# Mutations at the interface of a nanobody with an Allobaculum NUDIX hydrolase

The target was a NUDIX hydrolase from Allobaculum, possibly one domain of the full protein, and the binder was a nanobody, numbered sequentially along its chain.

Target sequence: MDEKTIYQGPIFSLIKTGMLLNGKEVERDVIRHVGGAAVVALKDSQILLVRQHRAGSGEVMIEIPAGMIDPGETPEQTAMRELNEETGYVCDPLEKLCSFYPTPGYDSEKLHVYLGQNARAARNRLDPDENEEIHLFWMDFDKALEMVINGEIDDAKTIIGILLTERKRTKR

Starting nanobody: QVQLQESGGGLVQAGGSLRLSCAVSGITSNLYQVYWYRQAPGKQRELVAIIMSVGATDYADSAKGRFTISRDNTKNTVYLQMDNLKPEDTAVYYCNALHKGKEYWGQGTQVTVSS

A model of the two together, with the target as the first chain:
Amino acid sequence: MDEKTIYQGPIFSLIKTGMLLNGKEVERDVIRHVGGAAVVALKDSQILLVRQHRAGSGEVMIEIPAGMIDPGETPEQTAMRELNEETGYVCDPLEKLCSFYPTPGYDSEKLHVYLGQNARAARNRLDPDENEEIHLFWMDFDKALEMVINGEIDDAKTIIGILLTERKRTKR
Amino acid sequence: QVQLQESGGGLVQAGGSLRLSCAVSGITSNLYQVYWYRQAPGKQRELVAIIMSVGATDYADSAKGRFTISRDNTKNTVYLQMDNLKPEDTAVYYCNALHKGKEYWGQGTQVTVSS
Repeated sequence: MDEKTIYQGPIFSLIKTGMLLNGKEVERDVIRHVGGAAVVALKDSQILLVRQHRAGSGEVMIEIPAGMIDPGETPEQTAMRELNEETGYVCDPLEKLCSFYPTPGYDSEKLHVYLGQNARAARNRLDPDENEEIHLFWMDFDKALEMVINGEIDDAKTIIGILLTERKRTKR
Repeated sequence: QVQLQESGGGLVQAGGSLRLSCAVSGITSNLYQVYWYRQAPGKQRELVAIIMSVGATDYADSAKGRFTISRDNTKNTVYLQMDNLKPEDTAVYYCNALHKGKEYWGQGTQVTVSS
């Protein structure tokens, strides 16, 4: 199986991979991505959300905190670290909600979503990047669910995290 | 063509109140969020208050207990009631609307709080 690296960047690489299909060589374009972890962080009946511009969608998105897995980290370690770094909050313990592939047809990215209850401030400061503004806010969970249903929240891991959390809350 | 127009700024003495308005035109539904920001001379723009389409609100620590954001969907207008104003609240205040992933900004309105 021959792979050719076409592009290697800080977030992903673009690979062409060859395989035999019915005796003929076929090439496929593949994005290699280390994957990420995200947290539905709750305090009382509120959910912690961030607002940020995303280069991929070209849009300002409302999302649960998330980030890429660093070398040597488990997804749970990533979730704890990214929650702290992006928001200044901590949740312990974390409960796994799911893992999924957003785009399995050509992207190896896998996302791992956790639920953290009883979030508490460890730090409350975010340094705005000169190129990006990330704004942190709390919202009543049922209002966030309403925004998922009406389409205003359209980030996949955020939709999935909110819906799975709602299912746990209503099936206790 | 979405347009935002702030009004209600001005000069006020410390301890006083102002009500800012953000009139939103060009959006045919109520599905937008409004964010009030402020920027003092030589400082970075900072978030003050948020109101979502669904009515959820949040505030920066510097605004909690003194500022109240609200919306009137029949007028497509968002208000920022600012009470117990302090000299450090002096800034240009901007409204920002988020609709279908696109941001829209007003021109800003000056708030000056004298001691």

The site on the target comprised strand residues R51, G58, E59, V60, I62, H135, L136, F137 and M139, helix residues K143, E146, M147 and N150, and the loop residue E152. All structures and effects described here came from computational prediction, not from measurement. Each candidate was made from, and compared with, the best design so far, called the template.

## S to R at position 53

Replacing S53 of CDR2 with R was predicted to be severely damaging. The serine had formed a hydrogen bond with target E152, whereas the candidate could not be placed reliably. Although arginine complements glutamate in charge, it was probably too long for a site suited to a short donor.

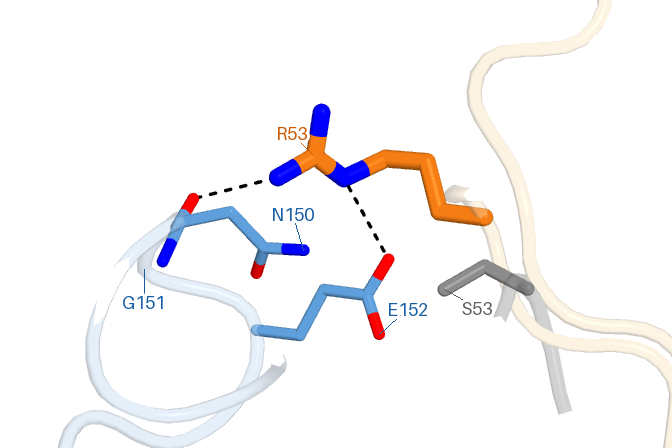
S to R at position 53 beside target N150, G151 and E152, with the old side chain gray, the new one orange and target residues blue. Throughout, dashed lines are the polar contacts of just the one model drawn; the discussion ignores those that don't recur across predictions.

## M to F at position 52

Computed binding went up when M52 of CDR2 became F. Both side chains lay against target F137, M139 and M147, but a rigid aromatic ring may have filled this hydrophobic patch better. Binder Y35 gained a hydrogen bond to target R51, while binder Q33 lost M147 and E152, and binder D58 lost its bond to the W138 backbone. This candidate became the template.

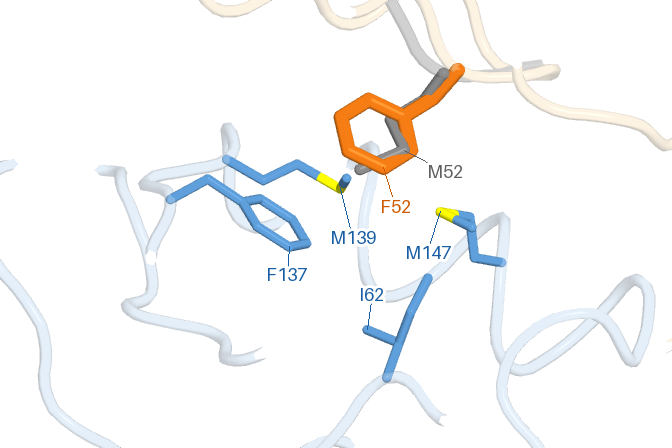
M to F at position 52, with target I62, F137, M139 and M147.

## G to R at position 101

The mutation of G101 to R in CDR3 had a strongly negative predicted effect. The glycine had made a backbone-to-backbone hydrogen bond with target V60. Arginine instead touched target E59 and formed a salt bridge with D154, which apparently could not compensate for losing the main-chain pairing.

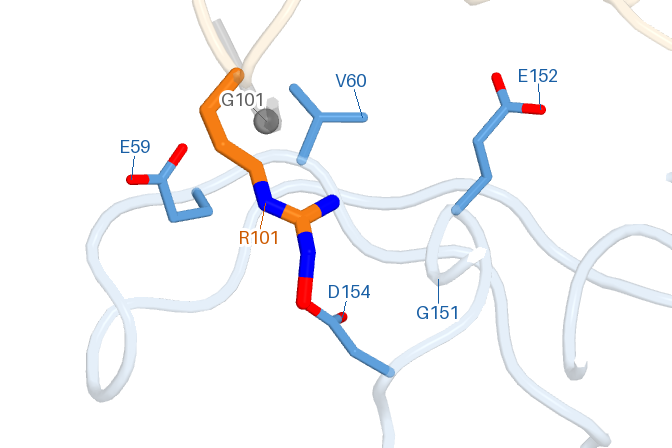
G to R at position 101, with target E59, V60, G151, E152 and D154.

## L to M at position 31

In CDR1, changing L31 to M was predicted to be deleterious. Methionine rested on target N150 and E152 just as leucine had, so the contacts did not explain the decline.

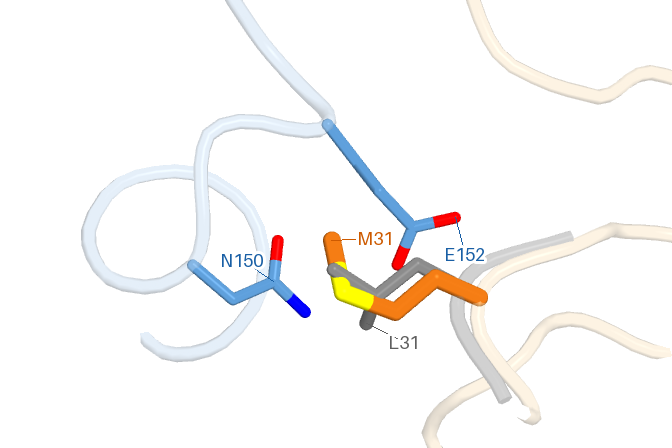
L to M at position 31, with target N150 and E152.

## A to K at position 56

Substituting K for A56 in CDR2 lowered computed binding sharply. The alanine had sat against target M139 and K143, while lysine only grazed these residues, Q46 and W138. Binder Q33 regained its hydrogen bond to E152, but Y35 lost its bond to R51 and D58 left F137. A long, positive side chain probably fitted poorly beside the target's own lysine.

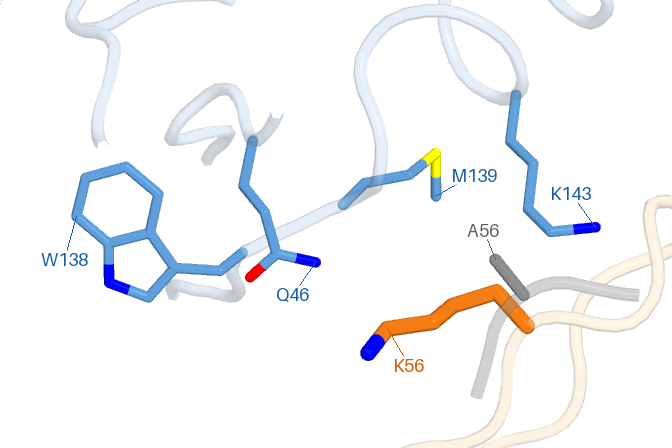
A to K at position 56, with target Q46, W138, M139 and K143.

## F to E at position 52

Exchanging binder F52 for E was predicted to be highly harmful. The ring had covered target F137, M139 and M147, and with glutamate no dependable binding mode emerged. Burying a carboxylate among these nonpolar side chains would be expected to carry a heavy desolvation cost.

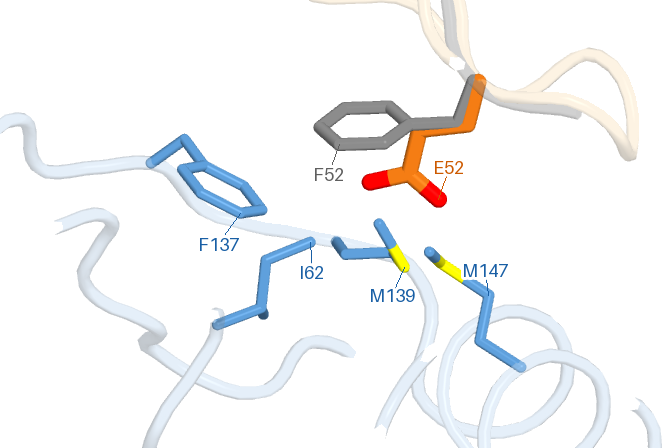
F to E at position 52, overlaid on the template's pose, with target I62, F137, M139 and M147.

## G to D at position 101

With D in place of binder G101, computed binding fell steeply. The backbone bond to target V60 disappeared, and the aspartate lay against E59, close to both its negative charge and that of D154. Repulsion may have contributed, but since arginine had also fared badly, loss of the glycine itself was the likelier common cause.

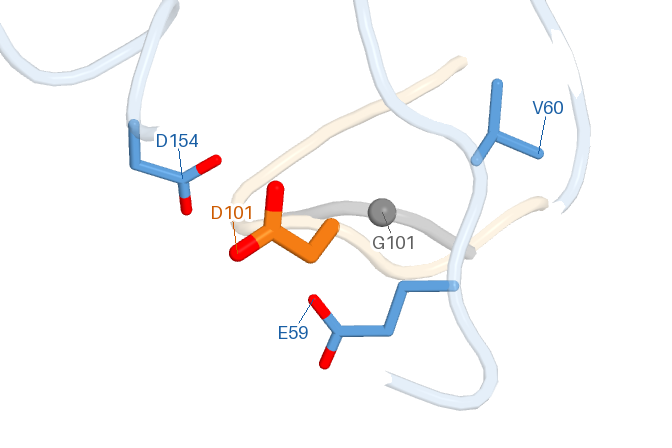
G to D at position 101, with target E59, V60 and D154.

## F to Y at position 52

The predicted effect of turning binder F52 into Y was strongly negative. A single added hydroxyl replaced a defined fit on target F137, M139 and M147 with an uncertain placement. This suggested that the patch lacked either room or a polar partner at the tip of the ring.

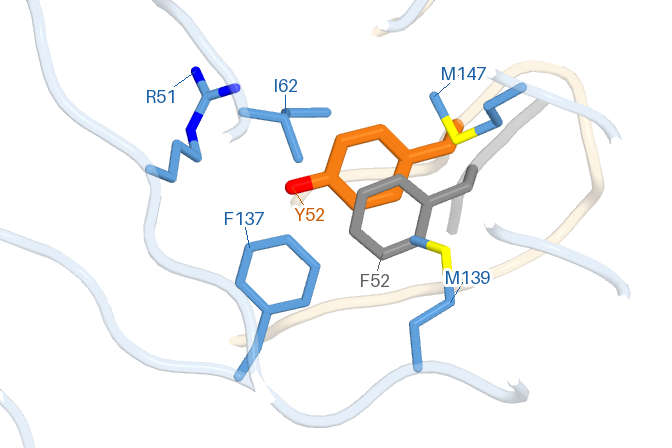
F to Y at position 52, with target R51, I62, F137, M139 and M147.

## I to V at position 50

Shortening I50 of CDR2 to V was predicted to be beneficial. Neither the template's isoleucine nor the valine held a consistent contact with the target. Binder D58 recovered its hydrogen bond to the target W138 backbone, and Y35 lost its bond to R51. The gain had no direct explanation, although the smaller residue may have let its neighbours settle. The mutation joined F52 in the template.

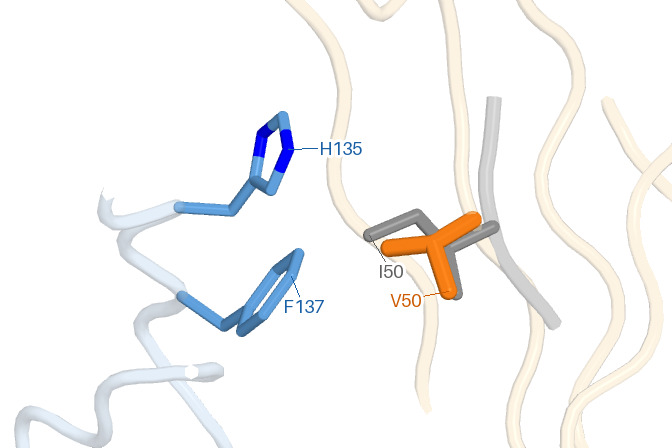
I to V at position 50, with target H135 and F137.

## Y to D at position 35

Mutating Y35 of CDR1 to D was predicted to be advantageous. The tyrosine had leaned on target R51, whereas aspartate formed a salt bridge with it, plausibly a better use of the arginine's charge. Binder Q33 also gained a hydrogen bond to R51. Framework Y37 gave up its contacts with R51 and H135, and target H135 instead touched binder V50 and hydrogen-bonded to D58. The template now carried D35, V50 and F52.

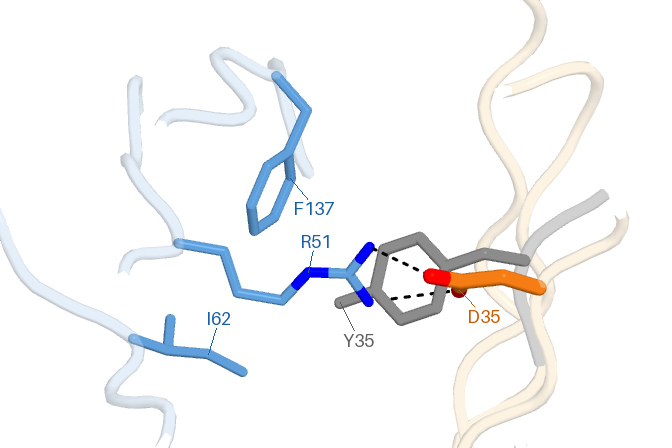
Y to D at position 35, with target R51, I62 and F137.

## D to E at position 35

Computed binding went down when binder D35 was lengthened to E. Glutamate kept the salt bridge and also lay against target R51, but the surrounding network changed. Binder N96 replaced Q33 as a hydrogen-bond partner of R51, and Y37 returned to H135 in place of V50 and D58. The reach of the acid therefore seemed to matter as well as its charge.

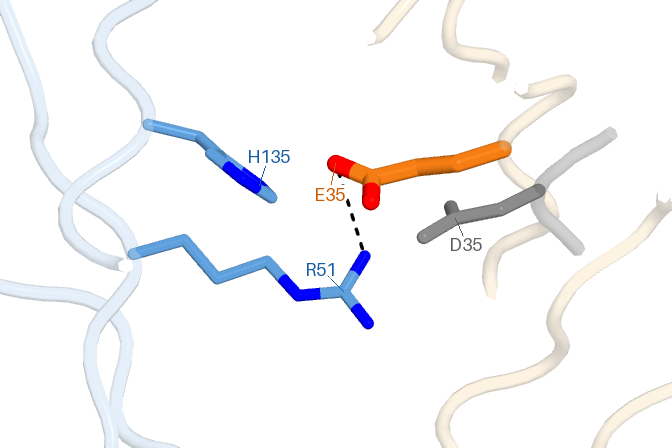
D to E at position 35, with target R51 and H135.

## F to M at position 52

Reverting binder F52 to M was predicted to be very damaging. The phenylalanine's contacts with target F137, M139 and M147 gave way to a complex that could not be modelled with confidence. Methionine had occupied this patch in the starting design, so the interface with V50 and D35 appeared to depend more heavily on the ring.

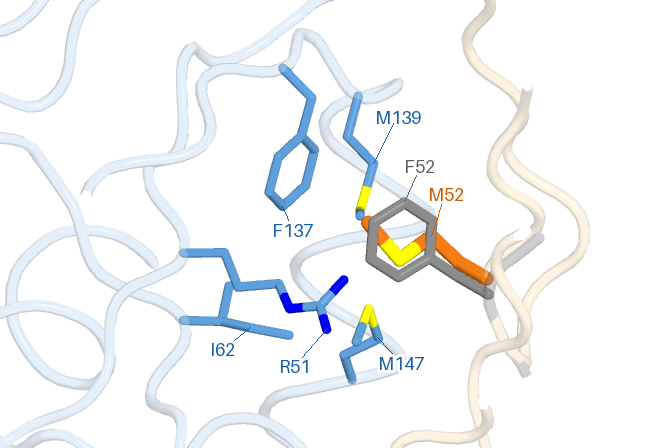
F to M at position 52, with target R51, I62, F137, M139 and M147.

## G to I at position 101

Introducing I at binder G101 was predicted to be strongly deleterious. Isoleucine touched target E59, but the backbone bond to V60 was lost, as was the contact of binder E103 with V60. Positive, negative and hydrophobic replacements had now all broken this bond, suggesting that it required glycine's small size or backbone flexibility.

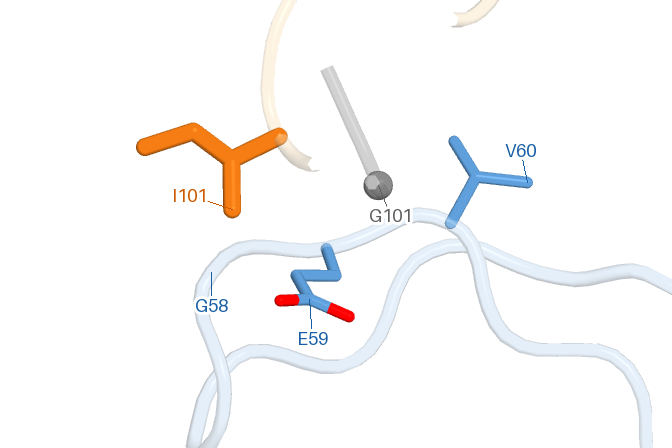
G to I at position 101, with target G58, E59 and V60.

## L to G at position 31

Changing binder L31 to G produced a large drop in computed binding. Leucine had covered target N150 and E152, while glycine merely brushed E152. Binder Q33 lost its bond to R51, and Y37 replaced V50 and D58 at H135. Together with the milder result for methionine, this implied a need for bulk, with leucine's branched shape preferred.

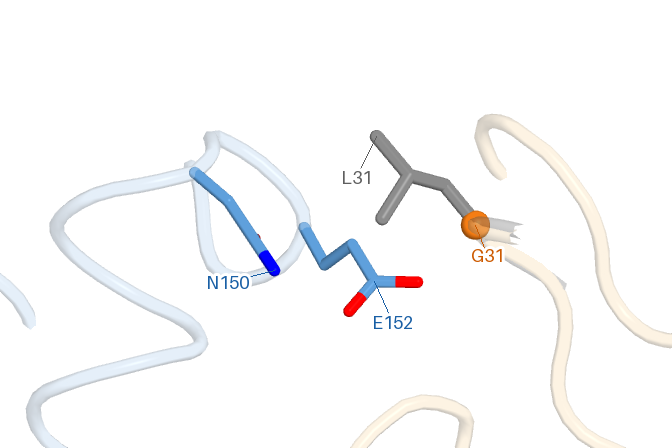
L to G at position 31, with target N150 and E152.

## F to H at position 52

Placing H at binder position 52 instead of F was predicted to be very harmful. Histidine retained target F137 and M139 but no longer reached M147. Binder E103 gained a salt bridge with R51, while Q33 lost its bond to that residue and both L47 and V50 left H135. The smaller, more polar ring was probably a poor match for the hydrophobic patch.

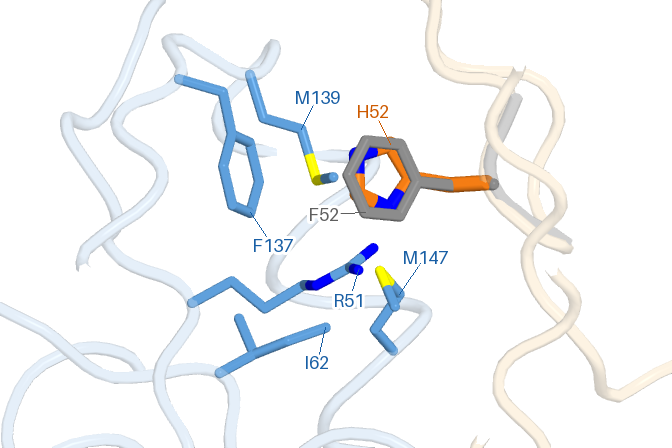
F to H at position 52, with target R51, I62, F137, M139 and M147.

## Y to K at position 32

The mutation of Y32 to K in CDR1 sent computed binding far down. Tyrosine had scarcely reached target E152, whereas lysine lay against I62, M147 and E152 and hydrogen-bonded to the E152 backbone. The nanobody shifted, however: Q33 settled against R51 and Y37 engaged H135, while L31 lost N150 and E152 and L47 lost H135. The new contacts seemingly came at the expense of a better overall arrangement.

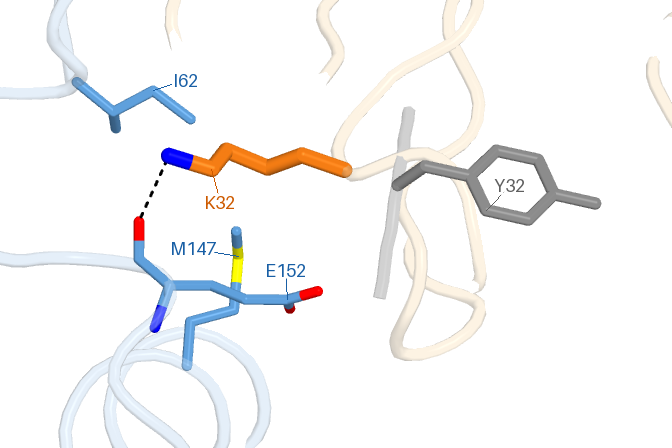
Y to K at position 32, with target I62, M147 and E152.

## V to L at position 54

Enlarging V54 of CDR2 to L had a severely negative predicted effect. Valine had nestled against target K143, E146 and M147, with a backbone hydrogen bond to K143, but the leucine candidate found no reliable position. The helix surface probably left no space for a longer side chain.

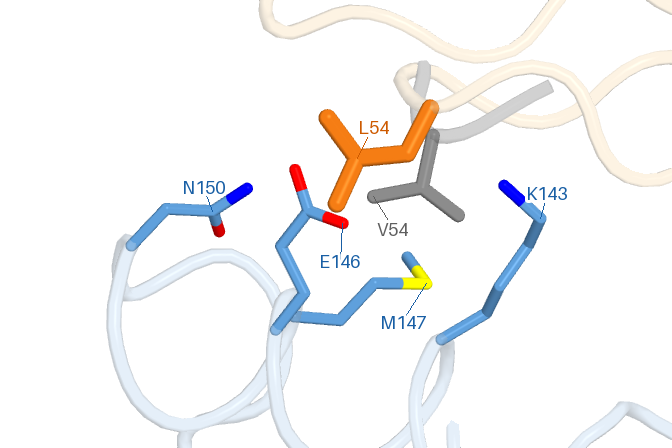
V to L at position 54, overlaid on the template's pose, with target K143, E146, M147 and N150.

## The final design

The best design combined M to F at position 52, I to V at position 50 and Y to D at position 35. Its interface was modelled with confidence, and its predicted binding was far better than that of the starting nanobody.

Final nanobody: QVQLQESGGGLVQAGGSLRLSCAVSGITSNLYQVDWYRQAPGKQRELVAVIFSVGATDYADSAKGRFTISRDNTKNTVYLQMDNLKPEDTAVYYCNALHKGKEYWGQGTQVTVSS

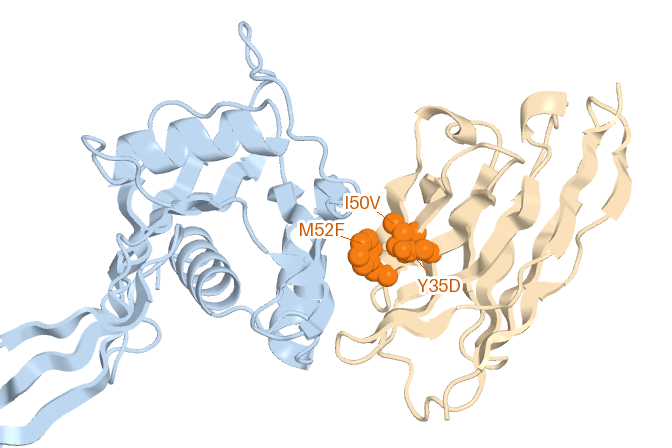
The final complex, with the target pale blue, the nanobody pale orange and the side chains that differ from the start as orange spheres.

## What the target asked of a binder

The predictions favored phenylalanine at binder position 52, covering target F137, M139 and M147, and a short acid at position 35, paired with target R51 alongside Q33. They also favored valine at position 50, which in the final model joined L47 and D58 around target H135.

Around this core, the preferred residues were compact: serine at 53 to bond with target E152, valine at 54 against the helix, and alanine at 56 on M139. Leucine suited position 31, over N150 and E152. Glycine at 101 preserved the backbone pairing with target V60, on which binder L98 and E103 also rested.

The predictions argued against polar or flexible replacements at 52, a longer acid at 35, longer side chains at 53, 54 and 56, methionine or glycine at 31, lysine at 32, and adding a side chain at 101. New contacts, even salt bridges, did not raise computed binding when they came with the loss of the backbone pairing or a displaced nanobody.